Designing a minibinder for an Archaeoglobi ferredoxin domain protein

The target is a (2Fe-2S) ferredoxin domain-containing protein from Archaeoglobi, possibly a single domain of it. The site combines a loop rich in glycine and cysteine with nearby strands, loops and charged helical surfaces.

Target sequence: MRIGIKYCGGCNESYKREMIEEILKRELKNCQFFYSNNADLIVCISGCKKGCAAEKVSGNFVHFDEWVGEDKVLTKIKAKLSELLRS

Starting binder, 70 residues long: SRKEILFKKFKRKYRFEKKQLIYYVNKLKEELKNAKGNKKLQRIIKRDIKDAIRDFYKHYKEDYEKILRA

In silico complex, binder last:
Amino acid sequence: MRIGIKYCGGCNESYKREMIEEILKRELKNCQFFYSNNADLIVCISGCKKGCAAEKVSGNFVHFDEWVGEDKVLTKIKAKLSELLRS
Amino acid sequence: SRKEILFKKFKRKYRFEKKQLIYYVNKLKEELKNAKGNKKLQRIIKRDIKDAIRDFYKHYKEDYEKILRA
């Protein structure tokens, strides 16, 4: 499974967006990580509620625009990955 | 003063935002090198770099102008 990491250019005022990337790389060791859109799932990580990282994204994606805790980050990603593997 | 406090918060915020922007843009540049022979992927990566930089300056300018009007 190829996972693409997509950031926006601004609004990192409420949390360190890199924490989500670090969690995913630590917990999903059987996945390949990229920063380009050439992936099976795009993880969009915005720093604020403007949600700029999810703009112009097509295809399968999940979007984070706030810190929800490690457990909820993993739950949301694993639910989407399970959905994609069943299709 | 209130404006001085707002400018201090503004400078701290955009110091962090600039570090994140540089990290992300550098990662995209690495993948652009590896996208030789794939013109569609190259165009998307270049667009993403441009958009990230544009978004940073847009938010920077918007926040700065809000402080000037405060």

All structures and binding changes here are computed predictions, not measurements. Each round alters the working design, the best so far, and substitutions carry forward only where stated.

1. Problem: Binder Leu41, in helix 2, rests against target Asn38. Relative to the starting design, would Leu41→Asn be expected to raise or lower binding? Solution: Neither; predicted binding stays about the same, and leucine remains. Asparagine only grazes target Ser36, Asn37 and Asn38, suggesting that close packing here matters little.

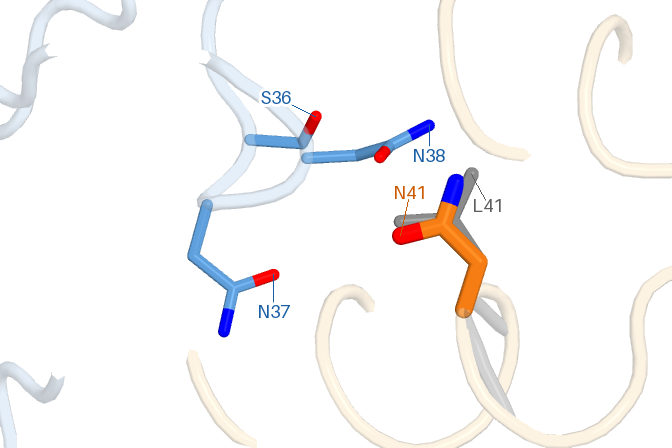
Leu41→Asn, with the old side chain gray, the new one orange, and target Ser36, Asn37 and Asn38 blue. In every panel, a dashed line is a polar contact in that particular model; the discussion ignores those that don't recur across predictions.

2. Problem: Binder Glu17, in helix 1, touches target Cys11 and forms a salt bridge with target Arg17. Does the Glu17→Val variant hold on more tightly? Solution: Seemingly yes, by prediction, and it becomes the working design. Valine gives up the salt bridge and sits against target Gly10. A compact nonpolar side chain may suit this loop better than a carboxylate, which is costly to shield from water.

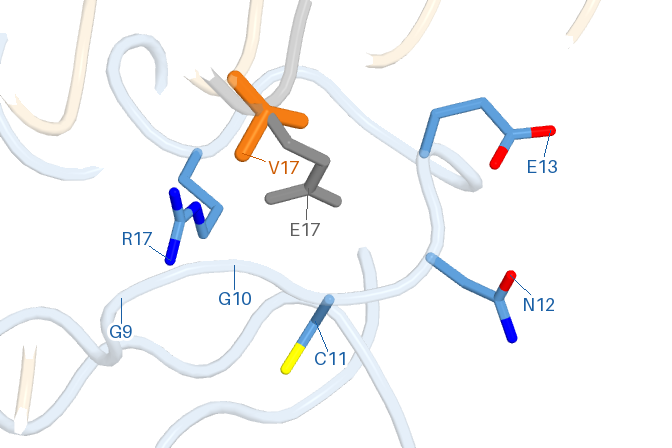
Glu17→Val beside target Gly10, Cys11 and Arg17.

3. Problem: In binder helix 1, Lys9 has no steady target contact, while Lys13 hydrogen-bonds to target Asn12 and the Cys11 backbone and lies against Asn12 and Glu13. Is Lys9→Arg with Lys13→His an improvement or a regression? Solution: A predicted improvement, and both are kept. Arg9 makes no lasting contact. His13 retains the packing and bonds to the backbones of target Cys11 and Glu13, while binder Gln20 loses a hydrogen bond to target Arg17. Histidine may fit the loop better, but neither substitution can be credited alone.

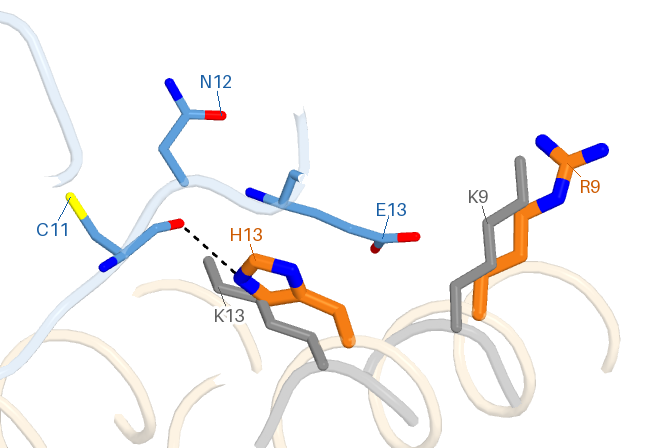
Lys13→His and Lys9→Arg, with target Cys11, Asn12 and Glu13.

4. Problem: Binder Val17 sits against target Gly10. Should I expect Val17→Glu to leave binding intact, or change it? Solution: Change it, much for the worse in the model. No reliable bound arrangement emerges, which supports a nonpolar preference here. The starting design does dock with glutamate, so the penalty may depend on the residues at positions 9 and 13.

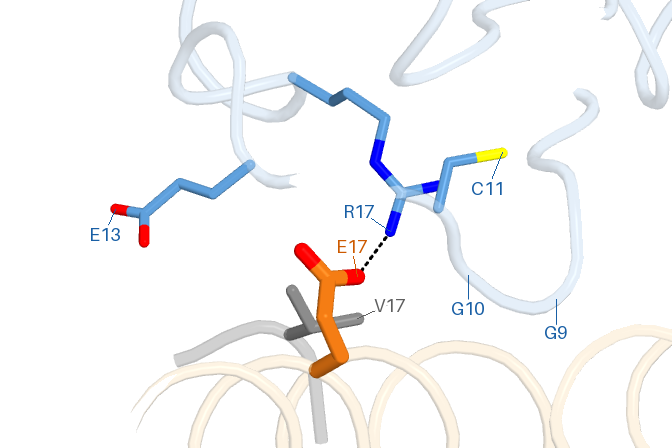
Val17→Glu beside target Gly10, Cys11 and Arg17.

5. Problem: Binder Phe56, in helix 2, covers target Gly9. How does the Phe56→Ile variant compare with the working design in affinity? Solution: It is predicted to fall far short. Isoleucine still meets Gly9, and binder Gln20 gains a hydrogen bond to target Glu13, but binder Arg47 stops packing against target Lys56. A flat ring probably covers the glycine backbone better than a branched side chain.

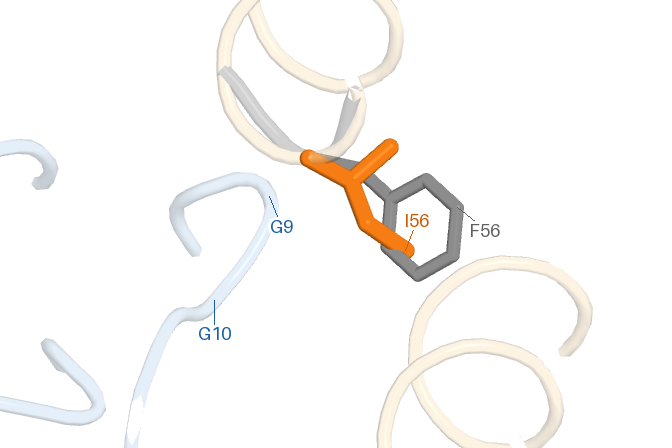
Phe56→Ile beside target Gly9 and Gly10.

6. Problem: Binder Arg9 has no lasting partner on the target. Would Arg9→Asn be expected to raise or lower binding? Solution: Lower it, the model suggests. Asparagine has no partner either, so contacts do not explain the result. Its poorer helix-forming tendency or the lost positive charge could be responsible.

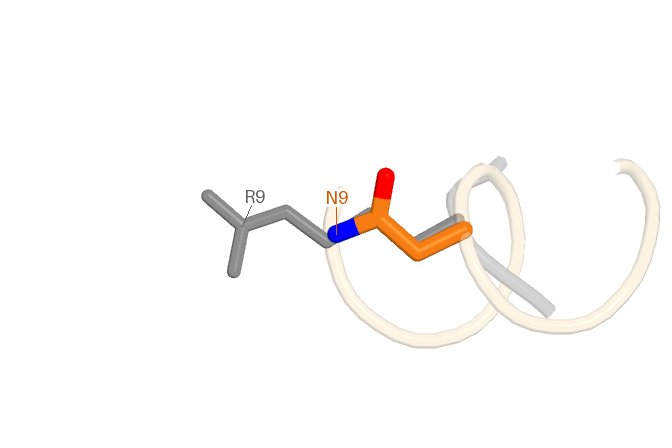
Arg9→Asn, with no target residue near enough to draw.

7. Problem: Binder Lys27, in helix 1, leans on target Tyr35, and binder Ile45, in helix 2, on target Ser36. Does the variant with Lys27→Ser and Ile45→Leu hold on more tightly? Solution: Seemingly not; its predicted grip loosens greatly. Neither new residue keeps a steady contact, and the binder docks differently. The original pair may help seat both helices on this target loop, though their contributions cannot be separated.

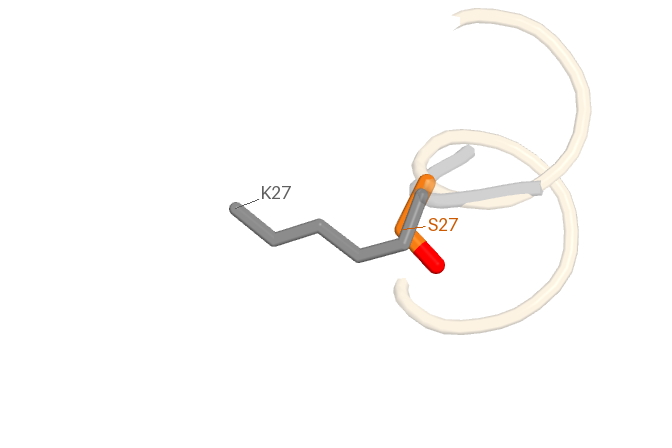
Lys27→Ser, with the old binder laid onto the new pose and no target residue near enough to draw.

8. Problem: Binder Phe16, in helix 1, touches target Lys16, while binder Arg47, in helix 2, lies against the like-charged target Lys56. Is Phe16→Trp with Arg47→Asp an improvement or a regression? Solution: A predicted regression. Tryptophan reaches target Glu13 as well as Lys16, but aspartate makes no steady contact. It may be too short to exploit its opposite charge, although the bulkier ring could also be responsible.

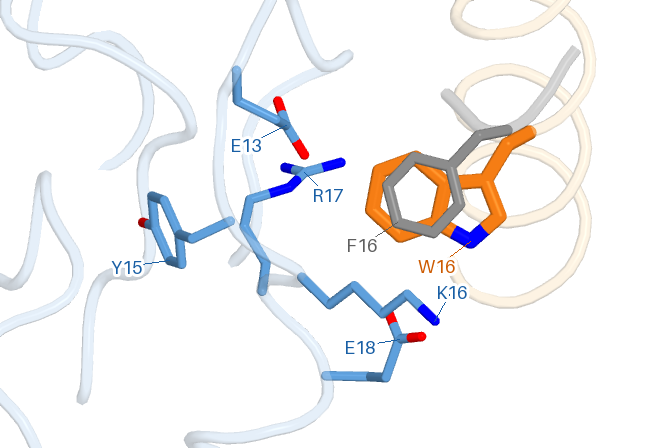
Phe16→Trp beside target Glu13, Tyr15 and Lys16.

9. Problem: In binder helix 1, Tyr24 nestles against target Lys6, Tyr7 and Tyr35. Binder Glu31 lies along target Phe34, Tyr35 and Ser36, hydrogen-bonding to the Tyr35 and Ser36 backbones and the Ser36 side chain. Should I expect Tyr24→Arg with Glu31→Asn to leave binding intact, or change it? Solution: Change it, with a large predicted loss. The model finds no convincing placement. Removing an aromatic surface and shortening a hydrogen-bonding side chain could each contribute.

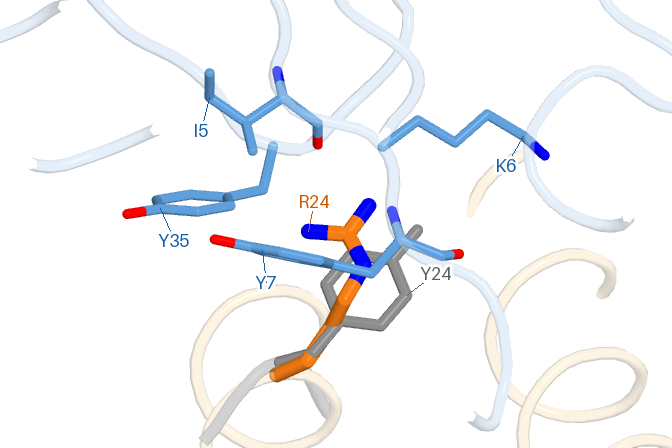
Tyr24→Arg, laid onto the earlier design's pose, with target Ile5, Lys6, Tyr7 and Tyr35.

10. Problem: Binder His13 bonds to the target backbone at Cys11 and Glu13, and binder Glu31 does so at Tyr35 and Ser36. How does His13→Asn with Glu31→Met compare with the working design in affinity? Solution: Its computed affinity falls far short. No dependable complex is predicted. Methionine cannot reproduce the carboxylate's hydrogen bonds, a plausible cause, but losing histidine may matter too.

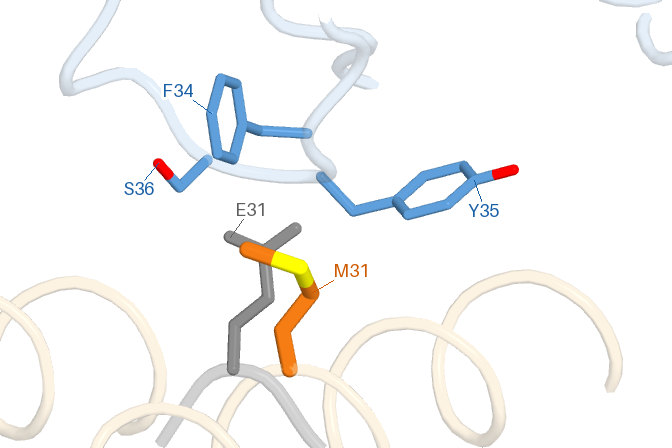
Glu31→Met beside target Phe34, Tyr35 and Ser36.

11. Problem: Binder Gln20, in helix 1, touches target Tyr7 and Glu18. Would Gln20→Leu be expected to raise or lower binding? Solution: Raise it greatly, by prediction, and leucine joins the working design. It packs against target Tyr7 and Arg17. The aromatic ring and the hydrocarbon stretch of arginine probably offer a surface better matched to leucine than to a polar amide.

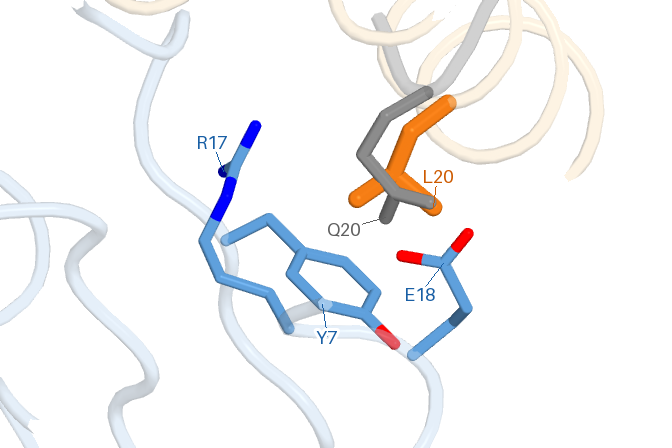
Gln20→Leu beside target Tyr7, Arg17 and Glu18.

12. Problem: Binder Asp48, in helix 2, only brushes target Lys6. Does the Asp48→Glu variant hold on more tightly? Solution: Seemingly not; its modelled grip loosens. Glutamate forms a salt bridge with Lys6, and binder Asp55 no longer sits near the like-charged target Glu55. However, binder Glu31 and Arg47 lose their packing against target Ser36 and Lys56, respectively. The new bridge may come at the cost of fit elsewhere.

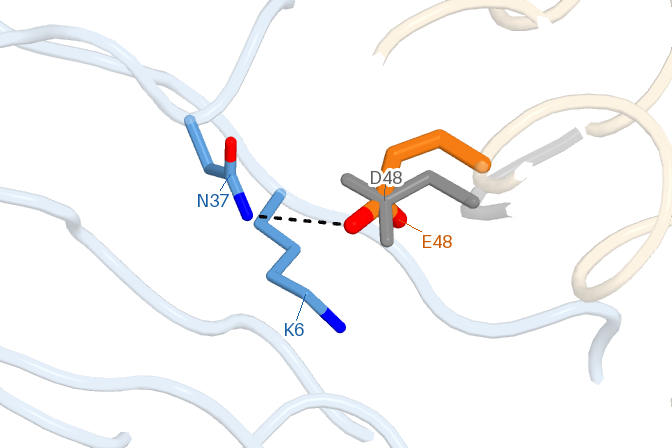
Asp48→Glu beside target Lys6 and Asn37.

13. Problem: Binder Leu28, in helix 1, presses against target Tyr35. In terms of binding, is Leu28→Gly an improvement or a regression? Solution: A large predicted regression. The binder cannot be placed with confidence. Glycine removes the nonpolar surface that meets the ring and probably also makes the helix less stable.

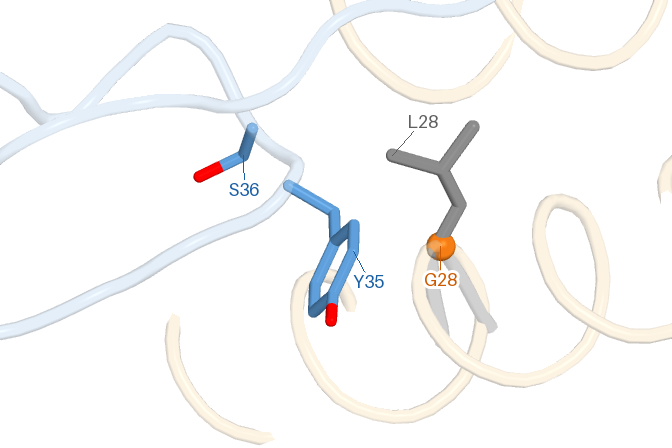
Leu28→Gly, laid onto the earlier design's pose, with target Tyr35 and Ser36.

14. Problem: The working design still has Leu28 against target Tyr35. Should I expect Leu28→Lys to leave binding intact, or change it? Solution: Change it, sharply for the worse in the model. Again no reliable placement appears. Lysine suits helices well, so the two substitutions together point to a need for nonpolar bulk here, beyond helix stability alone.

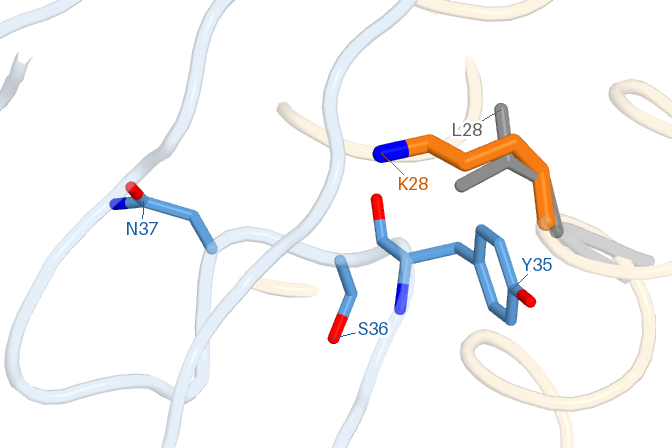
Leu28→Lys, laid onto the earlier design's pose, with target Tyr35, Ser36 and Asn37.

15. Problem: Binder Glu31 touches target Phe34 and hydrogen-bonds to target Tyr35 and Ser36. How does Glu31→Leu compare with the working design in affinity? Solution: It is predicted to fall far short. Leucine touches only Ser36, and binder Ile44, Ile45 and Arg47 lose their packing against target Asn37, Ser36 and Lys56, respectively. This single substitution suggests that glutamate's hydrogen bonds also help hold helix 2 against the target.

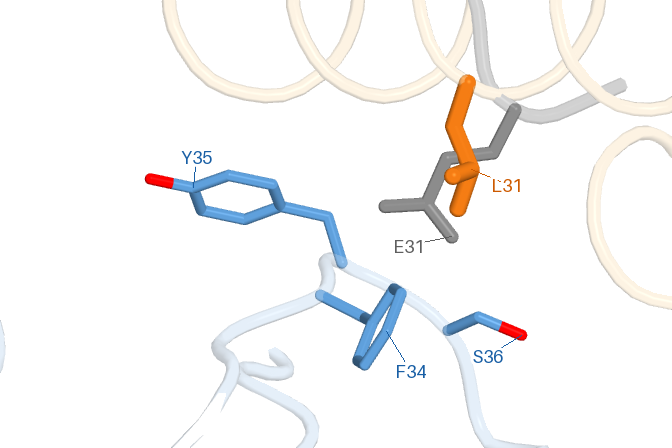
Glu31→Leu beside target Phe34, Tyr35 and Ser36.

16. Problem: Binder Leu21, in helix 1, just reaches target Gly9. Would Leu21→Lys be expected to raise or lower binding? Solution: Lower it greatly, the model predicts. Lysine finds no steady partner. Binder Leu28 gains contact with target Ser36, and binder Asp48 and Asp55 gain bonds to the target backbone. Meanwhile, target Tyr35 loses packing from binder Tyr23, and target Lys56 loses both packing from binder Arg47 and its salt bridge with binder Asp51. Leucine may support the binder's own shape in a way a charged residue cannot.

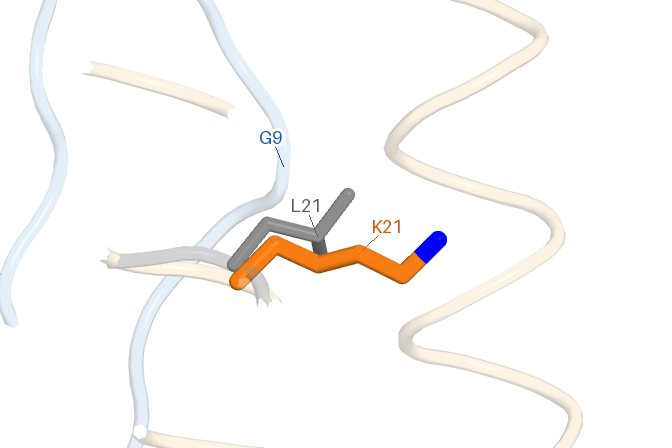
Leu21→Lys beside target Gly9.

17. Problem: Binder His59, in helix 2, lies against target Gly10 and Cys11 and hydrogen-bonds to the Gly10 backbone. Does the His59→Met variant hold on more tightly? Solution: Seemingly not; its predicted grip loosens. Methionine touches target Cys11 and Lys50 without that bond. Binder Tyr14 leaves Cys11 and binder Glu62 loses its salt bridge to Lys50, although binder Asp55 escapes the like-charged target Glu55. The loop probably favors a side chain that both packs and hydrogen-bonds.

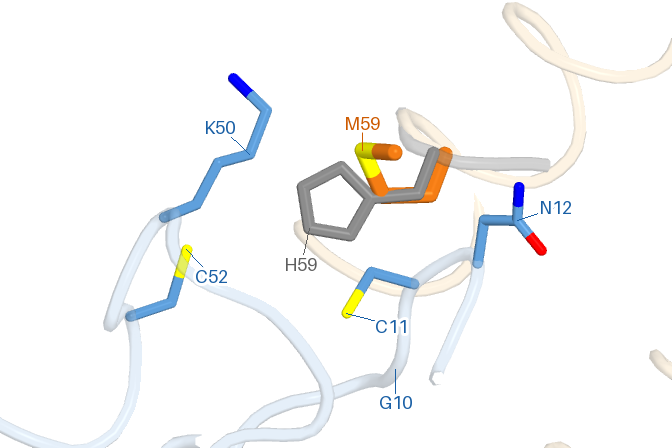
His59→Met beside target Gly10, Cys11 and Lys50.

18. Problem: Binder Tyr24 meets target Lys6, Tyr7 and Tyr35. Is Tyr24→Phe an improvement or a regression? Solution: A large regression in computed binding. Phenylalanine keeps those partners, but binder Tyr14, Glu31 and Ile44 lose packing against target Cys11, Ser36 and Asn37, respectively, and binder Lys66 approaches the like-charged target Lys50. The hydroxyl seems to matter for seating the binder, though the local contacts do not show why.

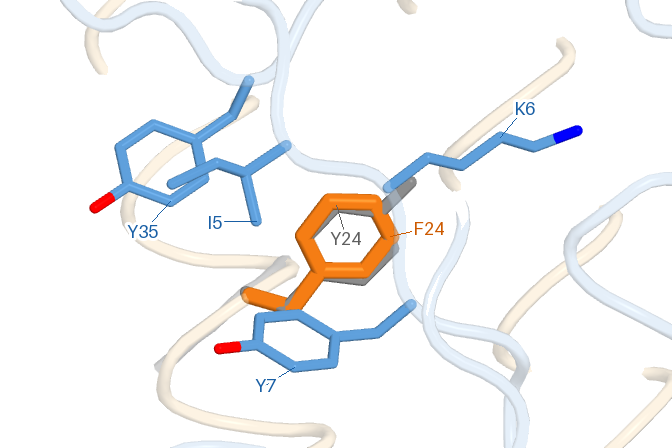
Tyr24→Phe beside target Ile5, Lys6, Tyr7 and Tyr35.

19. Problem: Binder Asp63, in helix 2, skims target Cys11 and Asn12. Should I expect Asp63→Ser to leave binding intact, or change it? Solution: Change it, with a steep predicted decline. Serine has no lasting contact. Binder Val17, His59 and Tyr60 gain contacts along the target loop, but binder His13 loses its bond to target Cys11 and its packing against target Glu13, and binder Tyr14 leaves Cys11. Aspartate may indirectly keep these residues aligned with the loop.

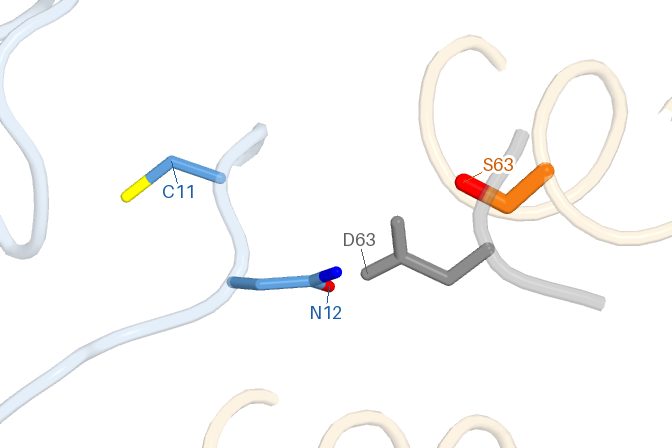
Asp63→Ser beside target Cys11 and Asn12.

The best design overall comes from round 11 and carries Lys9→Arg, Lys13→His, Glu17→Val and Gln20→Leu. It is predicted to bind far better than the start, and its interface is modelled with confidence.

Final sequence: SRKEILFKRFKRHYRFVKKLLIYYVNKLKEELKNAKGNKKLQRIIKRDIKDAIRDFYKHYKEDYEKILRA

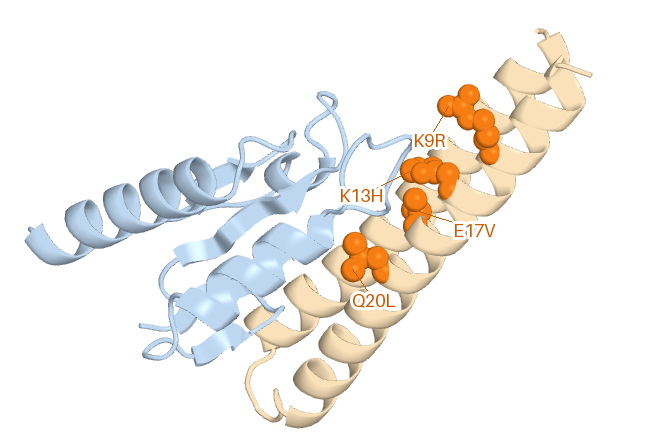
The whole final complex, with the target pale blue, the binder pale orange and the side chains that differ from the start as orange spheres.

The predictions favor nonpolar side chains in the middle of binder helix 1: compact Val17 against target Gly10, and Leu20 against target Tyr7 and Arg17. Around target Tyr35 and Ser36, they favor binder Tyr24 with its hydroxyl, nonpolar Leu28 and the hydrogen-bonding carboxylate of Glu31. Binder Lys27 and Ile45 are supported only as a pair.

Along the target loop from Gly9 to Glu13, they favor a flat ring at binder position 56 and a hydrogen-bonding histidine at 59. Binder His13 also engages this backbone, though it is never tested alone. Binder Arg9, Leu21 and Asp63 appear worth keeping despite little or no direct contact, whereas position 41 tolerates asparagine.

The predictions argue against charge at binder positions 17, 21 and 28, glycine at 28, and nonpolar replacements at 31 and 59. They also discourage pursuing a salt bridge at the expense of packing, as positions 17 and 48 both suggest.